A small helical binder on a formyltransferase family protein

The surface this binder covers is built mostly from loops, with short stretches of helix at its edges. It offers exposed isoleucine, proline and tyrosine side chains, backbone groups available for hydrogen bonding, and scattered charges. It belongs to our target, a formyltransferase family protein from Pseudomonadota, whose sequence here may represent a single domain.

Target sequence: MNVLLLGYEPHETRIAAELQKQGCNLEHSSAPVGNIQADLAVSFGYRHIIRPQILDSASCPVVNLHISYLPYNRGAHPNFWSFYDGTPSGVSIHLIDQGIDTGPILHQRKLTFNPTNMTFSQTYQQLLNEVQQLFIDNIESILSKNWQLHDQAASGTVHYLADLPSDFSGWDSNIAAEIQRLKSNRGSIL

Starting binder, 63 residues: SEEEKEELREELIEEAVKKFQSIEQPEIEDLIEYLKDLFEENGLEYNFDSEEAEELRKRLSRI

Modelled complex:
Amino acid sequence: MNVLLLGYEPHETRIAAELQKQGCNLEHSSAPVGNIQADLAVSFGYRHIIRPQILDSASCPVVNLHISYLPYNRGAHPNFWSFYDGTPSGVSIHLIDQGIDTGPILHQRKLTFNPTNMTFSQTYQQLLNEVQQLFIDNIESILSKNWQLHDQAASGTVHYLADLPSDFSGWDSNIAAEIQRLKSNRGSIL
Amino acid sequence: SEEEKEELREELIEEAVKKFQSIEQPEIEDLIEYLKDLFEENGLEYNFDSEEAEELRKRLSRI
């Protein structure tokens, strides 16, 4: 099976090594792609939008590893917005479509954090580890395309890079304290 | 109608700009190629001259 990896370099994650253990032949790109010709494509940390004609003409599905509990926190900074909005935290593996993280879901895992005792950096790292573990736990079904797809509800949330508060103190901040500070500065709550 | 086409063009541009603002360091050339695909799929004529490209660049960099 030929697998195209889009995003993080093969040595930066567990994904490439686990696919090789399954006997996959791997290609990788962190740059924009002009076509998708493989048995499966896996996107994790990919910083480019796949053009509509390239997605439509792709020879295979494209799965994405996303660090939110979809349909919540599509788009940018899902680790921040789950706490700011009070929506569920978790990880999702879904098909890429033309929307922003809107494609059908293959697998999900909800996570619960203690925001009074954790920083955004700590929860971010746990989410990255968990979405990789979710992929690895389901690698055989993903590769065989033995999927149960679940369409996403229309009622989710989405955020863009510009939505991040300009006075955000940074990812090493305590989550509960920083969320309260940001909301107090905006008159939303205490 | 031509009014309906113009409204659709603006809607597609607005949606594409939002999509590109969902990733880090979006590039104007990628957005233009994306929009060309969208316009073609919707039967819309397109010509992204230098003035329109500059306006798109401003929209992308807005925070």

All structures and binding outcomes here are computed, and none has been tested by experiment.

The binder's first helix lies against the target's Ile49, Ile100 and Tyr160, while its second runs past the target's Arg51, Pro52 and Gln53. Every replacement is made in the binder, and each mutant is compared with its parent, the best design so far.

We begin with E24G/E41L. Glu24, in the loop after the first helix, forms a salt bridge with the target's Arg47, and Glu41, in the second helix, sits near the like charge of the target's Asp56. Predicted binding is essentially unchanged, so the parent stays. Gly24 only grazes the target's Leu161, while Leu41 rests against its Pro52, Gln53 and Asp56. Losing an attraction and relieving a repulsion may cancel out.

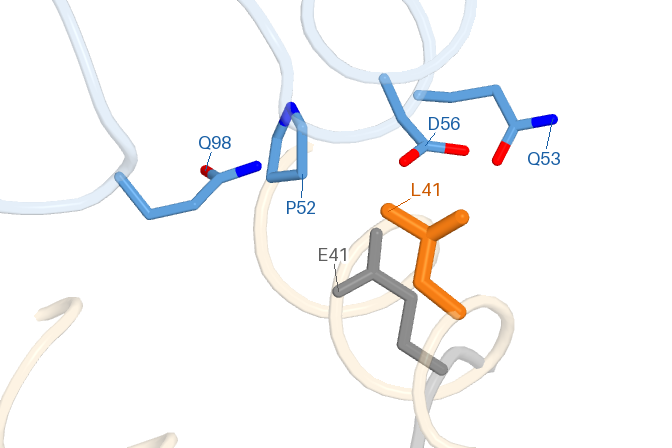
E41L beside the target's Pro52, Gln53, Asp56 and Gln98, with the old side chain gray, the new one orange and target residues blue. The close-ups each come from a single predicted structure, whose polar contacts are dashed; the text counts only contacts that most of the models share.

E33D/E40D shortens two acidic side chains in the second helix. Glu33 makes a salt bridge with the target's Arg51, and Glu40 hydrogen-bonds to the target's Gln53. The mutant is predicted to bind about as well as the parent and is set aside. Asp33 still touches the arginine without the salt bridge, and Asp40 hardly reaches the glutamine, suggesting that neither original bond contributes much.

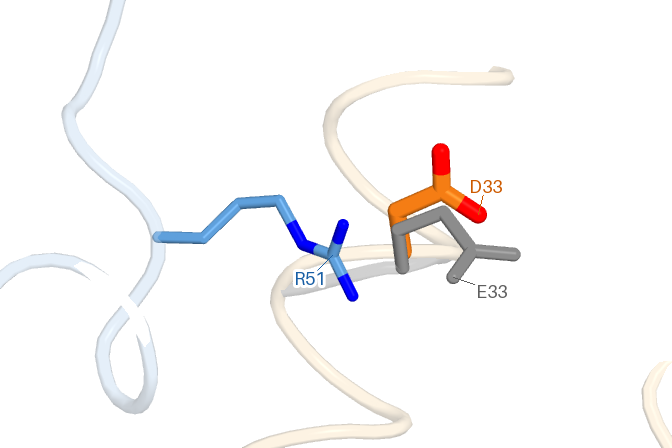
E33D and the target's Arg51.

E41Q/F48I changes Glu41, the neighbor of the target's Asp56, and the binder's Phe48, a loop residue with no regular target contact. The pair is predicted to boost binding, and this mutant becomes the parent. Gln41 hydrogen-bonds to the target's Asp56 and Gln98, although the binder's Leu38 loses touch with the target's Pro52. An amide sheds the negative charge and can donate hydrogen bonds, which plausibly explains the gain. The new Ile48 also stays off the target, but an indirect contribution cannot be excluded.

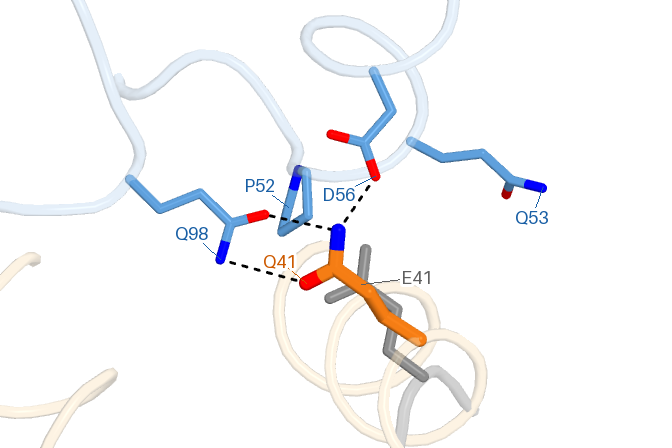
E41Q among the target's Pro52, Gln53, Asp56 and Gln98.

In E24M/I63L, the old Glu24 pairs with the target's Arg47 and touches its Leu161, while Ile63, at the binder's C terminus, contacts the target's Ala162. These replacements are predicted to diminish binding and are dropped. Met24 merely brushes the target's Arg47, His77 and Leu161, and Leu63 lies against that same leucine. The missing salt bridge may be the cost, this time with no gain elsewhere to offset it, though the two effects are not separated.

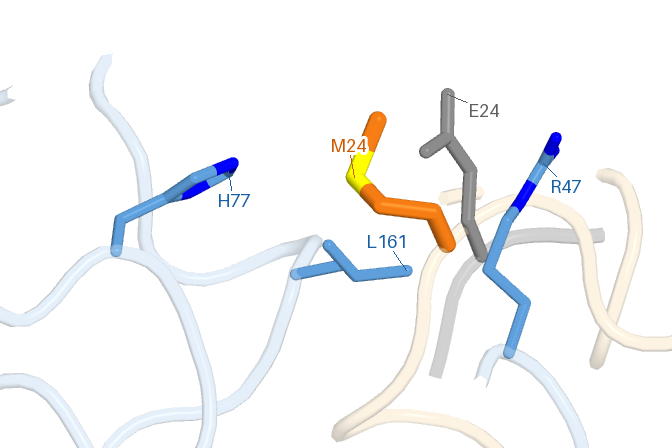
E24M near the target's Arg47, His77 and Leu161.

K19E/Y34L alters both helices. Lys19 lies against the target's Ile49 and Ile100 and hydrogen-bonds to the backbone of its Gln98 and Gly99. Tyr34 covers the target's Ile49, Arg51 and Pro52. Together the replacements are predicted to diminish binding severely, so we keep the parent. The model cannot place this mutant reliably on the target. Glutamate cannot donate hydrogen bonds to backbone carbonyls as lysine does, and leucine lacks tyrosine's broad ring, so either could be responsible.

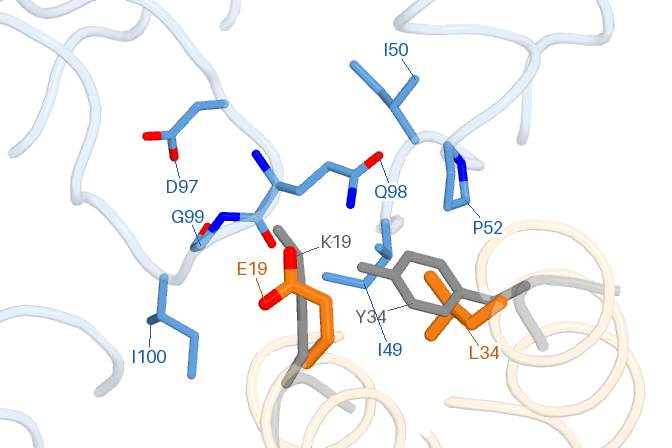
K19E/Y34L overlaid on the parent's pose, with the target's Ile49, Pro52, Gln98, Gly99 and Ile100.

L56I concerns the binder's Leu56, in the third helix and clear of the target. It leaves predicted binding about the same and is not kept. The isoleucine also stays clear. Elsewhere some contacts form and others break, with no apparent net effect.

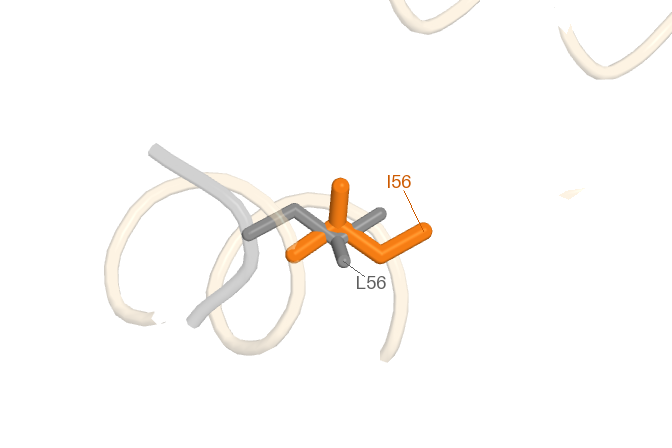
L56I, with no target residue near enough to draw.

D49S removes a charge at the binder's Asp49, a loop residue that makes no lasting contact with the target. The prediction barely moves, and the parent stands. Serine does not engage the target either, which probably explains the indifference.

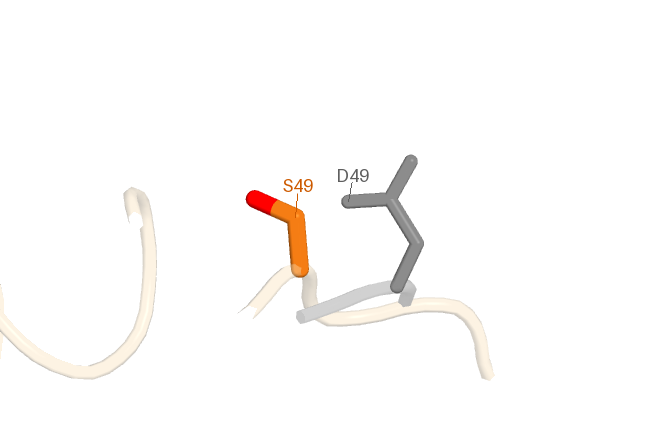
D49S, with no target residue within drawing range.

D30E lengthens Asp30, a second-helix residue without a consistent target contact, by one methylene group. This is predicted to boost binding greatly, giving us a new parent. Glu30 reaches the target's Pro32 and His48 and hydrogen-bonds to the histidine. The extra length apparently brings the carboxylate to a partner that aspartate could not hold, and since this is the only replacement, the credit is clear.

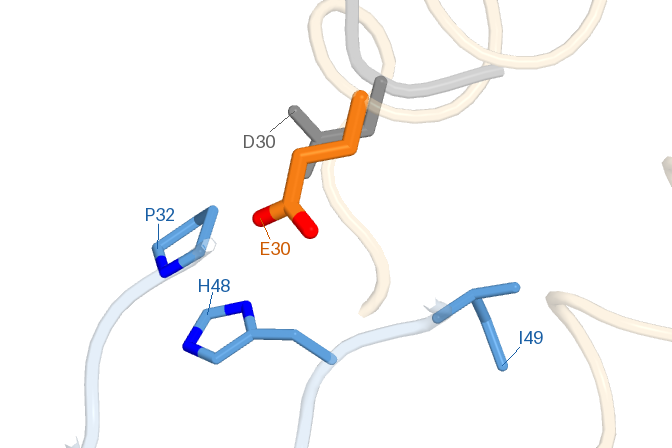
D30E with the target's Pro32, His48 and Ile49.

K19F/E30M puts hydrophobic side chains at two charged positions. Lys19 lies along the target's Ile49, Gln98 and Ile100 and bonds to the loop backbone there, while Glu30 holds the target's His48. The combination is predicted to diminish binding sharply and is discarded. No dependable bound arrangement emerges. Neither new side chain can reproduce the old hydrogen bonds, a likely cause, although we cannot divide the blame.

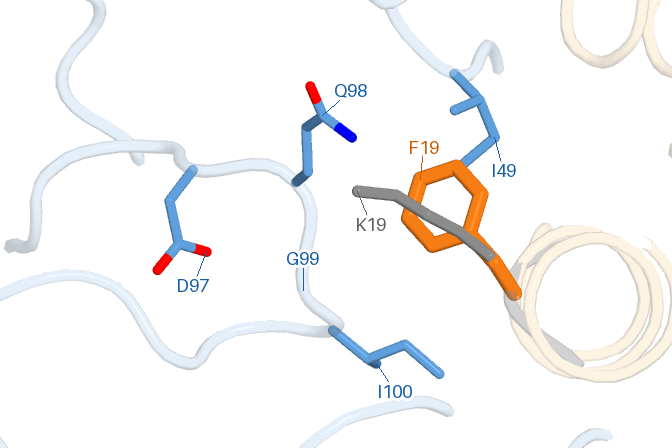
K19F superimposed on the parent's pose, beside the target's Ile49, Asp97, Gln98, Gly99 and Ile100.

R57K/I63V involves Arg57, in the third helix and off the interface, and Ile63, which touches the target's Leu161 and Ala162. Binding is predicted to hold steady, and the parent is retained. Lys57 remains off the interface, and the shorter Val63 only skims its neighbors. Meanwhile the binder's Ile23 gains contact with the target's His48, and the binder's Glu33 loses its salt bridge. A close fit at the C terminus seems dispensable.

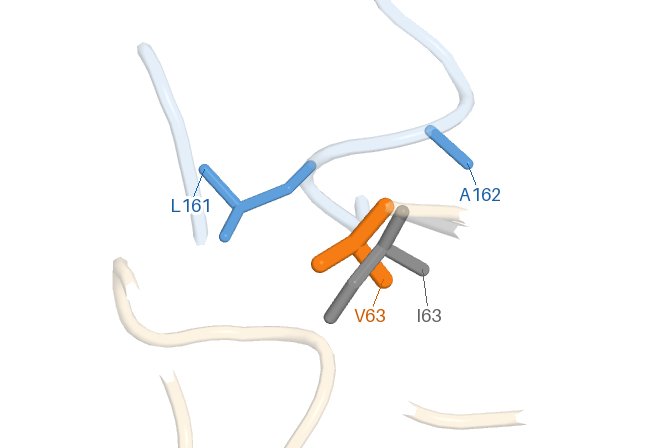
I63V next to the target's Leu161 and Ala162.

Now take E33D alone, shortening the glutamate that pairs with the target's Arg51. It makes no appreciable difference to predicted binding and is not carried forward. Asp33 keeps the contact but gives up the salt bridge, directly supporting the idea that this ion pair is optional.

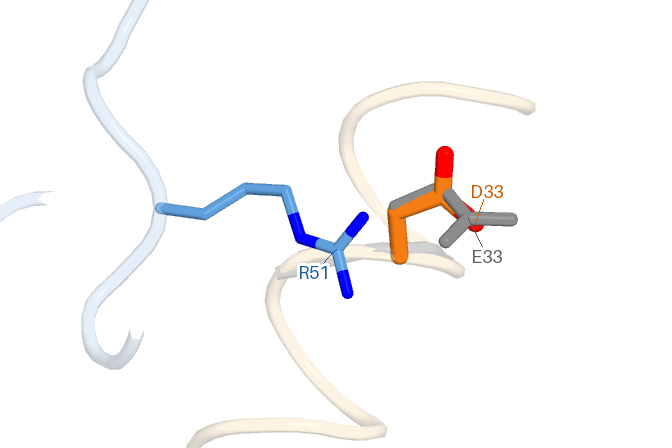
E33D as a single replacement, with the target's Arg51.

K19N/Y34T introduces smaller polar residues. Lys19 reaches past the target's Ile49 and Ile100 to the backbone of its Gln98 and Gly99, and Tyr34 covers the target's Ile49 and Pro52. The mutant is predicted to diminish binding drastically, leaving the parent in place. Its position on the target becomes uncertain. Asparagine can donate hydrogen bonds but probably lacks the reach, and threonine offers much less surface than an aromatic ring.

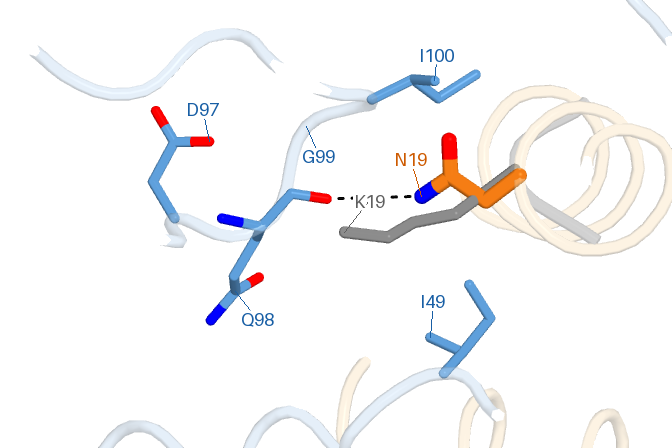
K19N with the target's Ile49, Asp97, Gln98, Gly99 and Ile100.

D37Q replaces a second-helix aspartate that lies against the target's Arg51, Pro52 and Gln53, forming a salt bridge with the arginine and a hydrogen bond to the glutamine's backbone. This one replacement is predicted to diminish binding greatly and is not adopted. Gln37 keeps those neighbors and the backbone bond, but the salt bridge disappears, and the binder's Ile63 slips off the target's Ala162. Lost charge is the likeliest reason, perhaps with added length. Notice that two salt bridges to one arginine, from the binder's Glu33 and Asp37, can differ widely in apparent value.

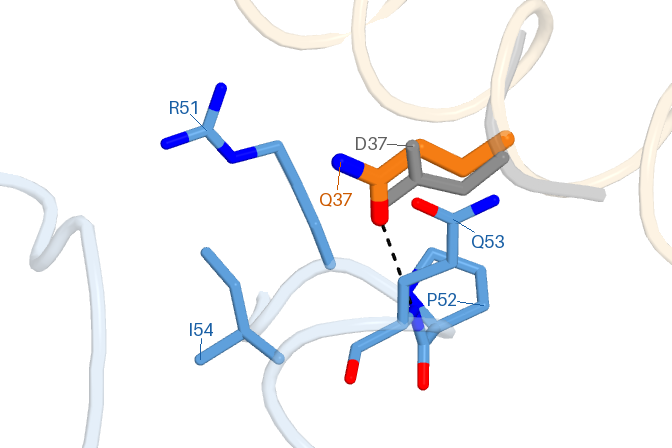
D37Q against the target's Arg51, Pro52, Gln53 and Ile54.

S22T/I32L changes Ser22, which ends the first helix and touches the target's Ile100, and the binder's Ile32, a second-helix residue that does not engage the target. The mutant is predicted to boost binding and takes over as parent. Thr22 contacts the target's Gly75 and Tyr160 as well as Ile100, while the binder's Lys19 stops resting on the target's Gln98. The added methyl group probably fills space between the target's loops, though Leu32, still off the interface, might help through the fold.

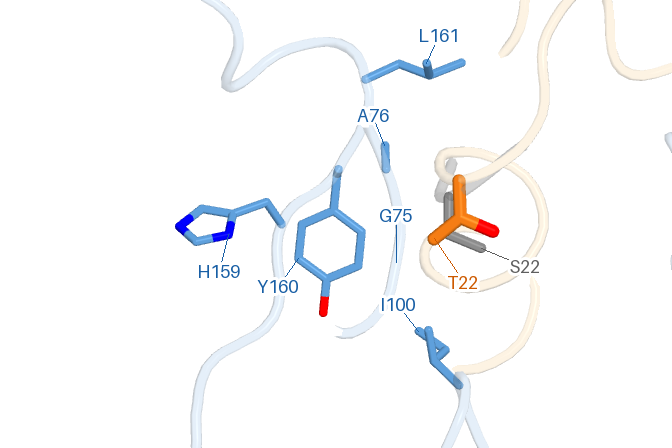
S22T among the target's Gly75, Ala76, Ile100, His159, Tyr160 and Leu161.

In F20V/E24Y, the old Phe20 of the first helix leans on the target's Ile49, and Glu24 pairs with the target's Arg47 while touching its Leu161. A large drop in binding is predicted, so the parent remains. Val20 still meets the isoleucine, but Tyr24 makes only glancing contact with the arginine and leucine. The smaller side chain at 20 and the lost charge at 24 may both matter. A new hydrogen bond from the binder's Glu30 to the backbone of the target's Ile49 evidently does not compensate.

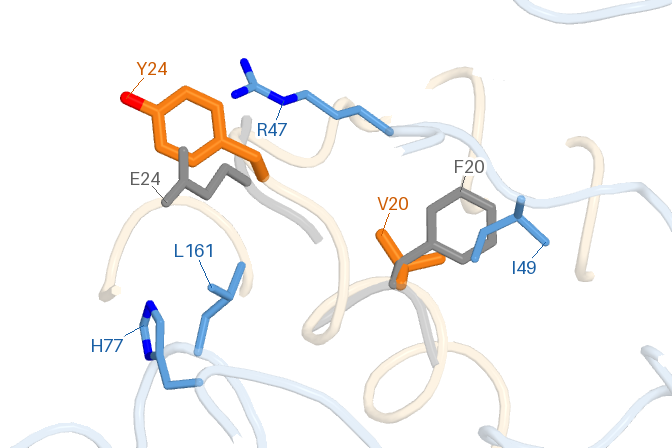
F20V/E24Y near the target's Arg47, Ile49, His77 and Leu161.

The best design overall therefore carries S22T/D30E/I32L/E41Q/F48I. It is predicted to bind far better than the starting design, with a confidently modelled interface.

Its sequence is: SEEEKEELREELIEEAVKKFQTIEQPEIEELLEYLKDLFEQNGLEYNIDSEEAEELRKRLSRI

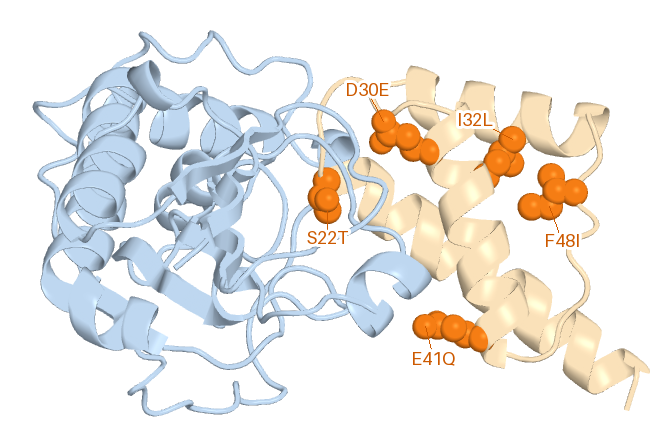
The whole final complex, with the target pale blue, the binder pale orange and side chains that differ from the start as orange spheres.

What does this target want? The clearest predictions favor a short acidic side chain at binder position 37, facing the target's Arg51, and a glutamate at 30, long enough to reach the target's His48. They also favor keeping Lys19 to bond with the target's backbone from Asp97 to Gly99, and the aromatic Phe20 and Tyr34 around the target's Ile49, although these were changed only in pairs. With the same caution, they favor threonine at 22 between the target's Ile100 and Tyr160, glutamate at 24 by its Arg47, and a neutral amide at 41 by its Asp56.

Binder positions 33, 40, 49, 56 and 57 tolerate the modest changes tried, as does 63 with valine. The predictions argue against neutralizing the binder's Asp37, leaving a negative charge beside the target's Asp56, shrinking the aromatic side chains, or giving up the hydrogen bonds of Lys19 and Glu30 for hydrophobic bulk.